# Mutating a minibinder against phytanoyl-CoA dioxygenase

A phenylalanine on a loop of the target, phytanoyl-CoA dioxygenase from Bacillales, offers its greasy ring to a 65-residue helical binder. A helix and other loops make up most of the remaining site. Every structure and binding verdict here is computed, not measured.

Target: MQLTFDQKKQLLEDGYVKVPGVVPKIMVQEAMKAINYAIGQGIPAERGGLRPYQKLESQEVISNLINKTPAKDLLDSLLGEGMYHEINYGQVEPRFPEYVENPPQDHGAHIDGVLHLHEGTLDNFTALFGIILSDQTEPNRGNFTVYPGTHRAYADYFQEHGPEVLFQEEAFQTLKRSPNVPLPEPVQIVGEPGDLIITHYQLVHAGGTNSSDKIRYSCYYRIDHKDRKENWQTPLVDLWHHWSGMQSFSIG

Starting binder: SFKEKLKNSGEALTLEEFFEFIFEKFSEDDKKEQKEGLLYFFKKFPKSLRKKFRKFLKKKGFFDF

Co-folded model of the target and the binder:
């Protein structure tokens, strides 16, 4: 499976694309059963406290939603087969209903990853993949919410200020807490269980409000290209540098 | 049982179903050991959800947190 021309165009221009029906419904059901079981085990008794789903996040029932589905073919097509680190972890992200009369539209716009230097390199990643597990066919169901084009706005920011801005404590704390680029109108991504969301790392996004009576279920996977750490500065400006499947498209 | 139904369910839980599932596990012997872990999980809830959680515990005859 590969992205169509229009899907690649949307990914390039808007920084995201939704691909319908990537994960078979039986795999979605098995993941949902595992998440419900993990939540239902109550609070772990281990020292230091753990999230009820923390052990699940590294299990194959979660990683196989990427590794054993057409999502793997999409990854190989976009980043190159064998060119990204093994996917053995997925963030299980239940979003609980909120009982407020006028809930907020989102829960804080941000870019993912710890925006700090670790051993002289940025501790970020290349792509975010999201699997929709629960019914999110309507807005305000805790939908993954994006700010289209902000990946390019951040490329302009880093072009203007240089990557060295990340060494400055004030800039780092600002980027960590809130976006410092203009934000367009957000888009709540609607989809069915088994749909895949692909975003560029540098796309501003948020978790949406859940005004329903049901928990929203999704999984998120941080995809890291093997060359990113050594060449971390280049993709801040040249967004598609490590996306071999986007190179010919982005030049034209 | 309710727990057994949820173990086999691939469906999204309502908030009430979630609370009933979590508190089916409490026994008198386990309550003290579970309290610290429950408070940790409780801190992860939004403020409005925490109010619902306390109300649910009162409704089920558990102690206030």
């Amino acid at each position: 499976m590969q992205l169509t021309f229009d899907q690649k165009k949307q990914l390039l221009e808007d920084g995201y694309v939704k691909v319908p029906g990537v994960v078979p419904k039986i795999m979605v059901q098995e993941a949902m059963k595992a998440i419900n079981y993990a939540i239902g085990q109550g609070i772990p008794a281990e020292r230091g406290g753990l999230r009820p789903y923390q052990k699940l996040e590294s299990q194959e029932v979660i990683s196989n939603l990427i590794n054993k589905t057409p999502a793997k073919d999409l990854l190989d097509s976009l980043l190159g087969e064998g060119m990204y680190h093994e996917i053995n972890y997925g963030q299980v992200e239940p979003r609980f209903p909120e009982y407020v009369e006028n809930p907020p539209q989102d829960h804080g716009a941000h870019i993912d990853g710890v925006l700090h230097l670790h051993e002289g390199t940025l501790d970020n990643f290349t792509a975010l993949f999201g699997i929709i597990l629960s019914d999110q066919t309507e807005p305000n169901r805790g939908n993954f919410t994006v700010y289209p084009g902000t990946h390019r706005a951040y490329a302009d920011y880093f072009q203007e200020h240089g990557p060295e801005v990340l060494f400055q404590e004030e800039a780092f704390q600002t980027l960590k807490r809130s976006p410092n680029v203009p934000l367009p109108e957000p888009v709540q991504i609607v989809g069915e269980p088994g749909d895949l969301i692909i975003t560029h790392y540098q796309l501003v996004h948020a978790g949406g409000t859940n005004s329903s009576d049901k928990i929203r279920y999704s999984c998120y996977y941080r995809i890291d290209h093997k060359d990113r750490k050594e060449n971390w500065q280049t993709p801040l400006v040249d967004l598609w540098h490590h996306w071999s499947g986007m190179q010919s498209f982005s030049i034209g | 049982s309710f727990k057994e139904k949820l173990k086999n369910s691939g469906e999204a839980l309502t908030l009430e179903e979630f609370f009933e599932f979590i508190f089916e596990k409490f026994s008198e012997d386990d309550k003290k050991e579970q309290k610290e872990g429950l408070l940790y999980f409780f801190k992860k809830f939004p403020k409005s959800l925490r109010k619902k959680f306390r109300k649910f515990l009162k409704k089920k005859g558990f102690f206030d947190f």

Each trial mutates the best design so far. Residues belong to the binder unless marked as the target's.

## Trial 1: alanine in place of Leu13, tryptophan in place of Gly37

Q: Which direction does predicted binding move with these mutations?

A: Sharply downward, with no reliable pose. Loop residue Leu13 rests on target Asn36 and makes backbone hydrogen bonds to target Ile215 and Tyr217. Gly37, in helix 3, grazes target Ile43 and Pro44. Lost leucine packing or tryptophan's bulk could be responsible.

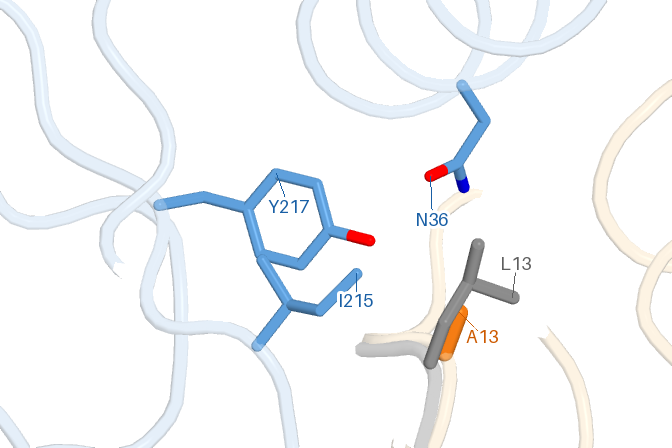
Alanine in place of Leu13 near target Asn36, Ile215 and Tyr217, with the old side chain gray, the new orange and the target blue. Only one of the repeated predictions is pictured each time, with dashes for its possible hydrogen bonds; the text goes by what most predictions agree on, which may be fewer bonds.

## Trial 2: valine in place of Ala12, tyrosine in place of Leu13

Q: Is this variant predicted to bind more strongly?

A: No, far more weakly, with no dependable pose. Ala12 lies against target Lys214 and Tyr217. Enlarging it and its neighbour may crowd the hydrogen-bonded loop.

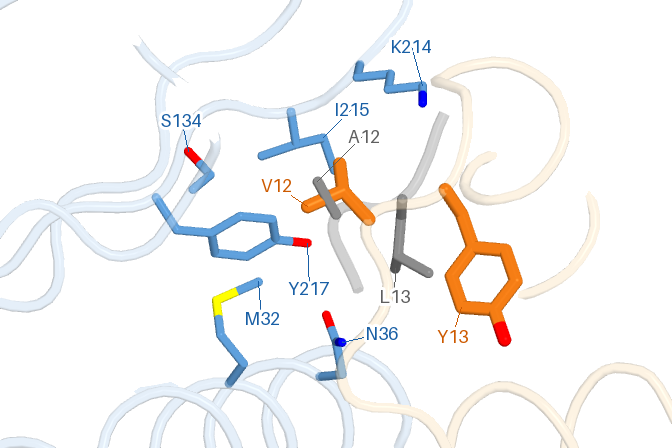
Valine and tyrosine in place of Ala12 and Leu13, near target Asn36, Lys214, Ile215 and Tyr217.

## Trial 3: valine in place of Ala12, arginine in place of Phe18

Q: Plainly, does this pair help or harm predicted binding?

A: It harms it greatly, leaving the pose uncertain. Phe18, in helix 2, nestles against target Ile39, Phe96 and Ile215. A charge probably suits that greasy patch poorly, though valine may share the blame.

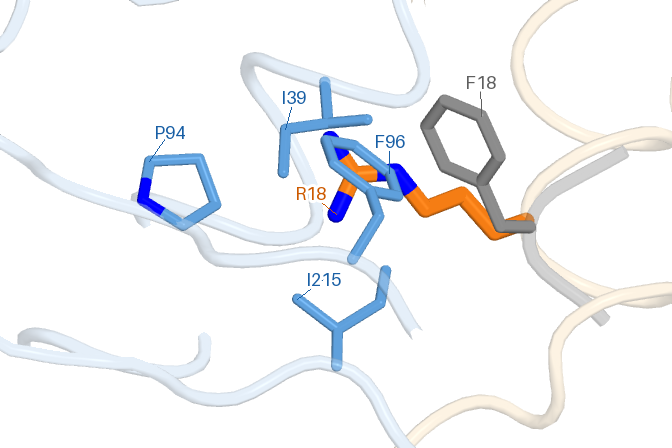
Arginine in place of Phe18, laid onto the earlier pose, near target Ile39, Phe96 and Ile215.

## Trial 4: isoleucine in place of Lys25, glutamine in place of Leu49

Q: Where do these mutations take predicted binding?

A: Downward, with no trustworthy pose. Isoleucine cannot reproduce the hydrogen bond from Lys25, in helix 2, to target Gln41's backbone. Polar glutamine may also cover target Phe96 less well than helix 4's Leu49.

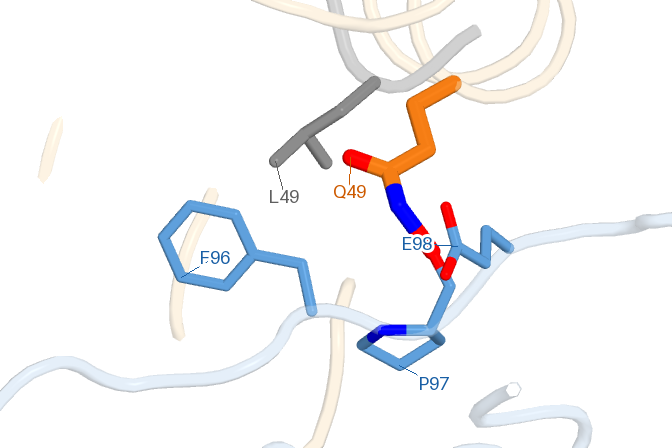
Glutamine in place of Leu49, near target Phe96, Pro97 and Glu98.

## Trial 5: phenylalanine in place of Leu38

Q: Is the phenylalanine variant expected to bind more strongly?

A: No, it appears comparable. In helix 3, the ring leans on target Ile43, which leucine only brushes, but the contact brings no evident gain. The starting design stays.

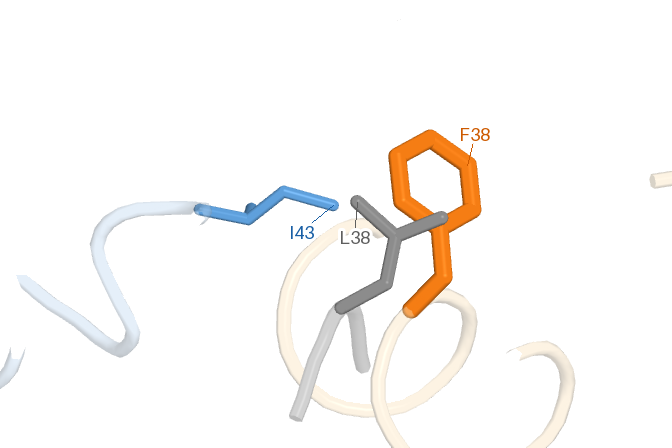
Phenylalanine in place of Leu38, beside target Ile43.

## Trial 6: asparagine in place of Lys44

Q: Does asparagine help or harm modelled binding?

A: It helps, and is carried forward. Lys44, in helix 3, has no lasting target contact, whereas Asn44 settles against target Ile43, as does Tyr40. A shorter, uncharged side chain may let this helix approach more closely.

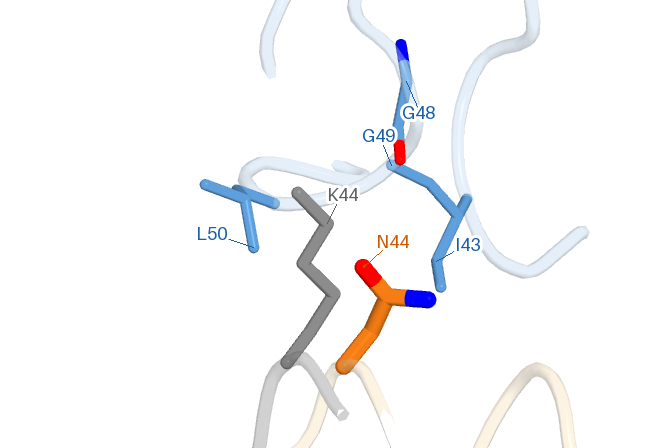
Asparagine in place of Lys44 near target Ile43, with the old binder laid onto the new pose.

## Trial 7: valine in place of Ala12, serine in place of Thr14

Q: Which way does predicted binding go with this pair?

A: Downward. Val12 keeps alanine's contacts and adds target Ser134, but Ser14 only skims target Asp213, which threonine rests on. Either crowding or the lost methyl group could explain it.

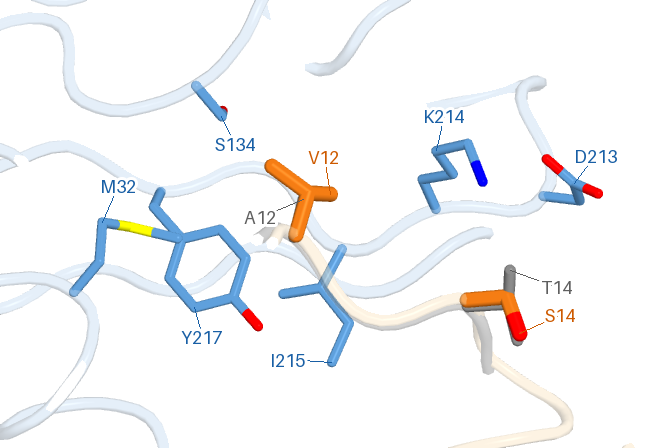
Valine and serine in place of Ala12 and Thr14, near target Ser134, Asp213, Lys214 and Tyr217.

## Trial 8: glutamine in place of Phe41, tyrosine in place of Lys52

Q: Is this variant predicted to hold the target more strongly?

A: Yes, and both mutations are kept. In helix 3, Phe41 touches target Gly42; glutamine also reaches target Ile43 and hydrogen bonds to its backbone. In helix 4, Lys52 merely grazes target Tyr99; tyrosine packs against it and bonds to its backbone. Ile22, Lys25 and Phe45 gain contacts too. Both mutations plausibly satisfy exposed loop backbone, but their shares are unknown.

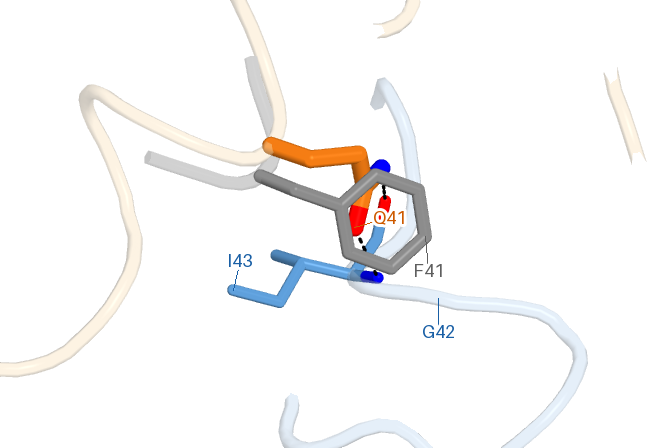
Glutamine in place of Phe41, beside target Gly42 and Ile43.

## Trial 9: isoleucine in place of Leu6, leucine in place of Lys25

Q: Do these mutations help or harm predicted binding?

A: Neither, really, so neither is kept. Leu6, in helix 1, lies along target Asn36, Tyr37 and Gly40, contacts that isoleucine loses. Leu25 rests on target Gln41, as lysine now does. The contacts leave the tie unexplained.

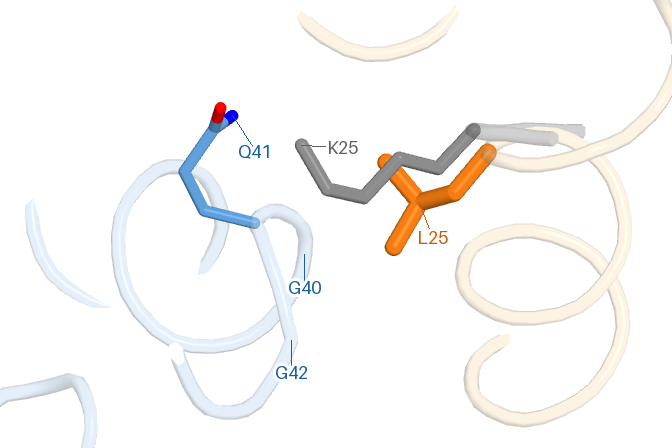
Leucine in place of Lys25, near target Gly40, Gln41 and Gly42.

## Trial 10: asparagine in place of Ala12

Q: Which direction does computed binding move with asparagine?

A: Downward. Asn12 still meets target Lys214 and Tyr217 and adds target Ser134. More contact is not necessarily a better fit, and this spot probably prefers something small.

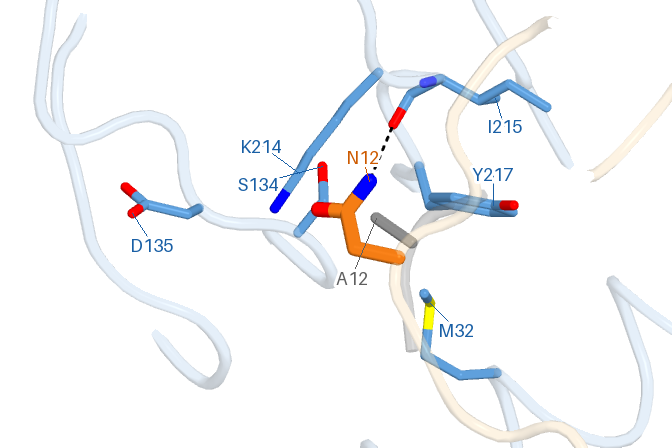
Asparagine in place of Ala12, near target Ser134, Lys214 and Tyr217.

## Trial 11: arginine in place of Ala12, threonine in place of Tyr52

Q: Is stronger binding predicted for this variant?

A: No, weaker. Arg12 brings positive charge close to target Lys214, while Thr52 loses the hydrogen bond and most of the packing with target Tyr99. Lys7 and Ile22 also lose contacts. Either mutation could be costly.

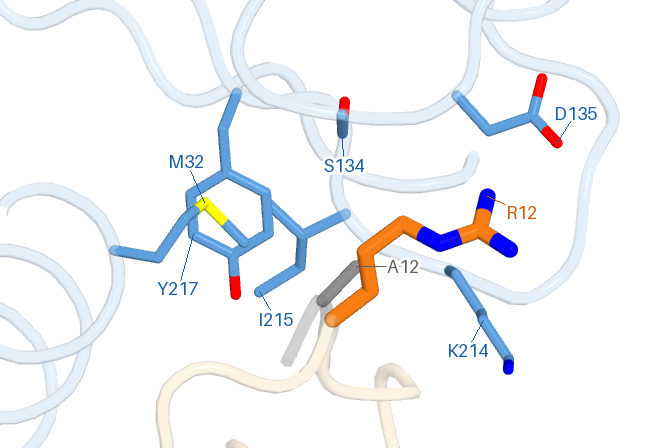
Arginine in place of Ala12, near target Ser134, Lys214 and Tyr217.

## Trial 12: valine in place of Thr14, asparagine in place of Phe45

Q: Plainly, is this pair predicted to help or harm binding?

A: To harm it badly, and no convincing pose emerges. Thr14 only brushes target Asp213 and Lys214 here, while loop residue Phe45 covers target Ile43. Losing the ring may matter, as may losing a hydroxyl that could cap helix 2.

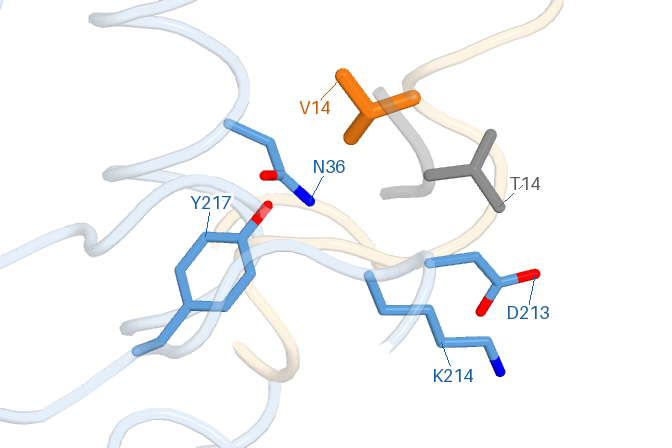
Valine in place of Thr14, laid onto the earlier pose, near target Asp213 and Lys214.

## Trial 13: alanine in place of Gly10, leucine in place of Lys25

Q: Where does predicted binding move with these mutations?

A: Upward, and both are carried forward. Gly10 hardly touches the target's helix, whereas alanine's methyl group fits against target Gln29 and Lys33 and may steady the binder's loop. Leu25 keeps the contact with target Gln41. Neither mutation is tested alone, so the credit stays shared.

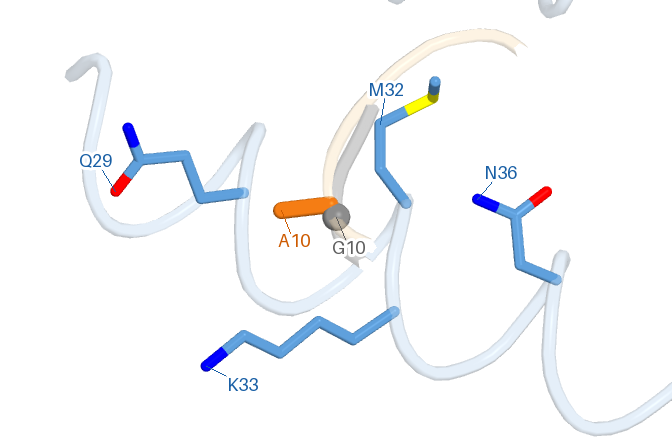
Alanine in place of Gly10, near target Gln29, Met32, Lys33 and Asn36.

## Trial 14: lysine in place of Tyr40

Q: Is the lysine variant predicted to bind more strongly?

A: No, more weakly. Tyr40, in helix 3, spreads over target Ile43, Pro44 and Ala45 and hydrogen bonds to that proline's backbone. Lysine holds none of these, probably for lack of a broad ring. Asn44 gains contacts, but Ile22 and Gln41 lose some.

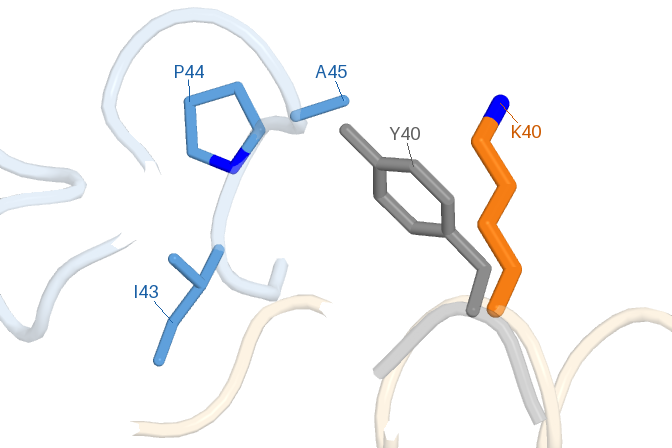
Lysine in place of Tyr40, near target Ile43, Pro44 and Ala45.

## Trial 15: asparagine in place of Ala12, lysine in place of Tyr40

Q: Does this combination help or harm modelled binding?

A: It harms it greatly. Asn12 gains a hydrogen bond to target Ile215's backbone, but Lys40 again makes no lasting contact. Each mutation is unfavorable alone, and their costs seem to accumulate.

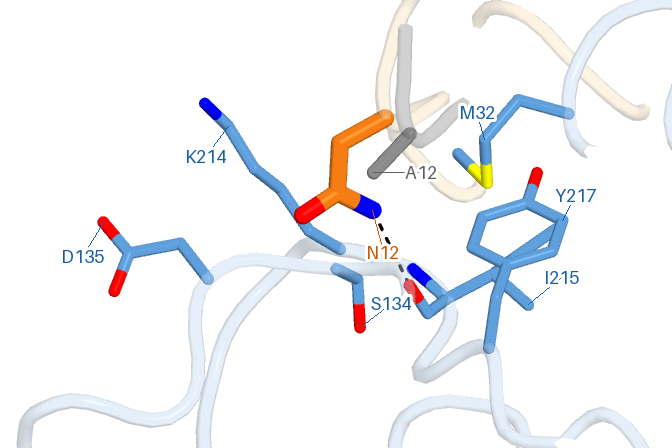
Asparagine in place of Ala12, near target Lys214, Ile215 and Tyr217.

## Trial 16: lysine in place of Tyr40, methionine in place of Phe45

Q: Which way does this pair move predicted binding?

A: Downward. Greasy methionine preserves the contact with target Ile43, but tyrosine's contacts vanish. Lysine alone also loses ground, so it may account for the result.

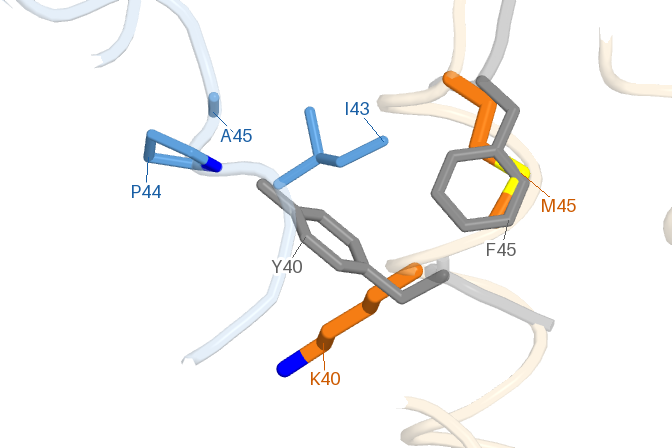
Lysine and methionine in place of Tyr40 and Phe45, near target Ile43, Pro44 and Ala45.

## Trial 17: serine in place of Thr14, glutamate in place of Tyr40

Q: Is this variant expected to bind more strongly?

A: No, more weakly. Ser14 loosens the contact with target Asp213, and Glu40, like lysine, finds no steady partner. With either charge behaving alike, the missing tyrosine seems important, though serine may contribute.

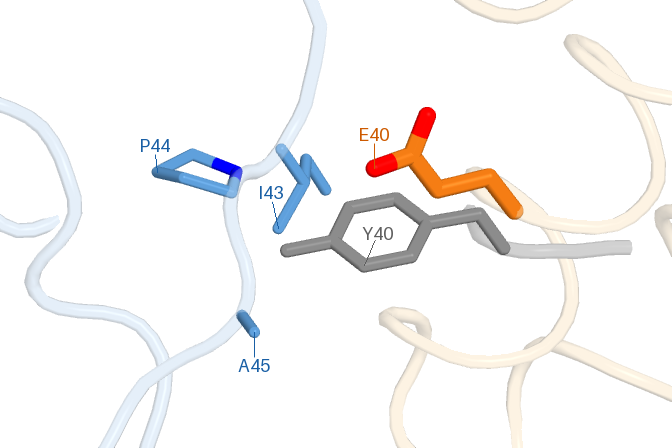
Glutamate in place of Tyr40, near target Ile43, Pro44 and Ala45.

## The resulting design

The best design comes from trial 13. It carries Ala10, Leu25, Gln41, Asn44 and Tyr52, has a confidently modelled interface, and is predicted to bind far better than the start.

Final binder: SFKEKLKNSAEALTLEEFFEFIFELFSEDDKKEQKEGLLYQFKNFPKSLRKYFRKFLKKKGFFDF

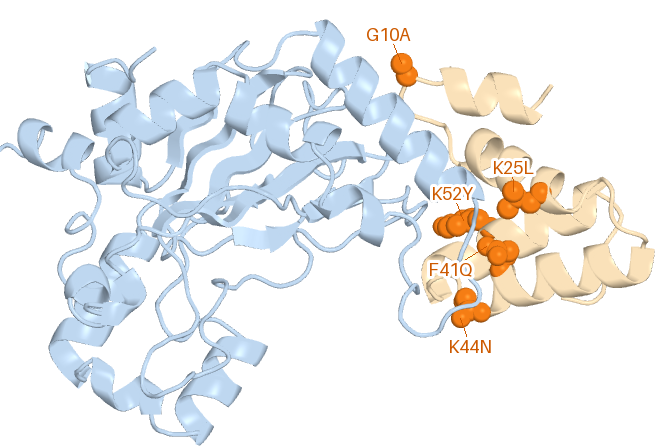
The final complex, with the target pale blue, the binder pale orange and the mutated side chains as orange spheres.

## What this target wants

The predictions favor a binder whose backbone, from Ser9 to Leu15, hydrogen bonds to target Asn36, Asp213, Ile215 and Tyr217. That stretch does best with small alanines at 10 and 12, leucine at 13 and threonine at 14. Greasy Phe18 and Leu49 cover target Phe96. Evidence for all these except Ala12 comes from paired mutations.

Around target Ile43, the predictions favor tyrosine at 40, short, neutral asparagine at 44 and probably a hydrophobic residue at 45. Gln41 and Tyr52, favored as a pair, each combine packing with a hydrogen bond to target loop backbone.

They discourage larger residues at 12, charged replacements for Tyr40 and, less certainly, polar ones at 18, 45 and 49. An added contact alone does not ensure stronger predicted binding.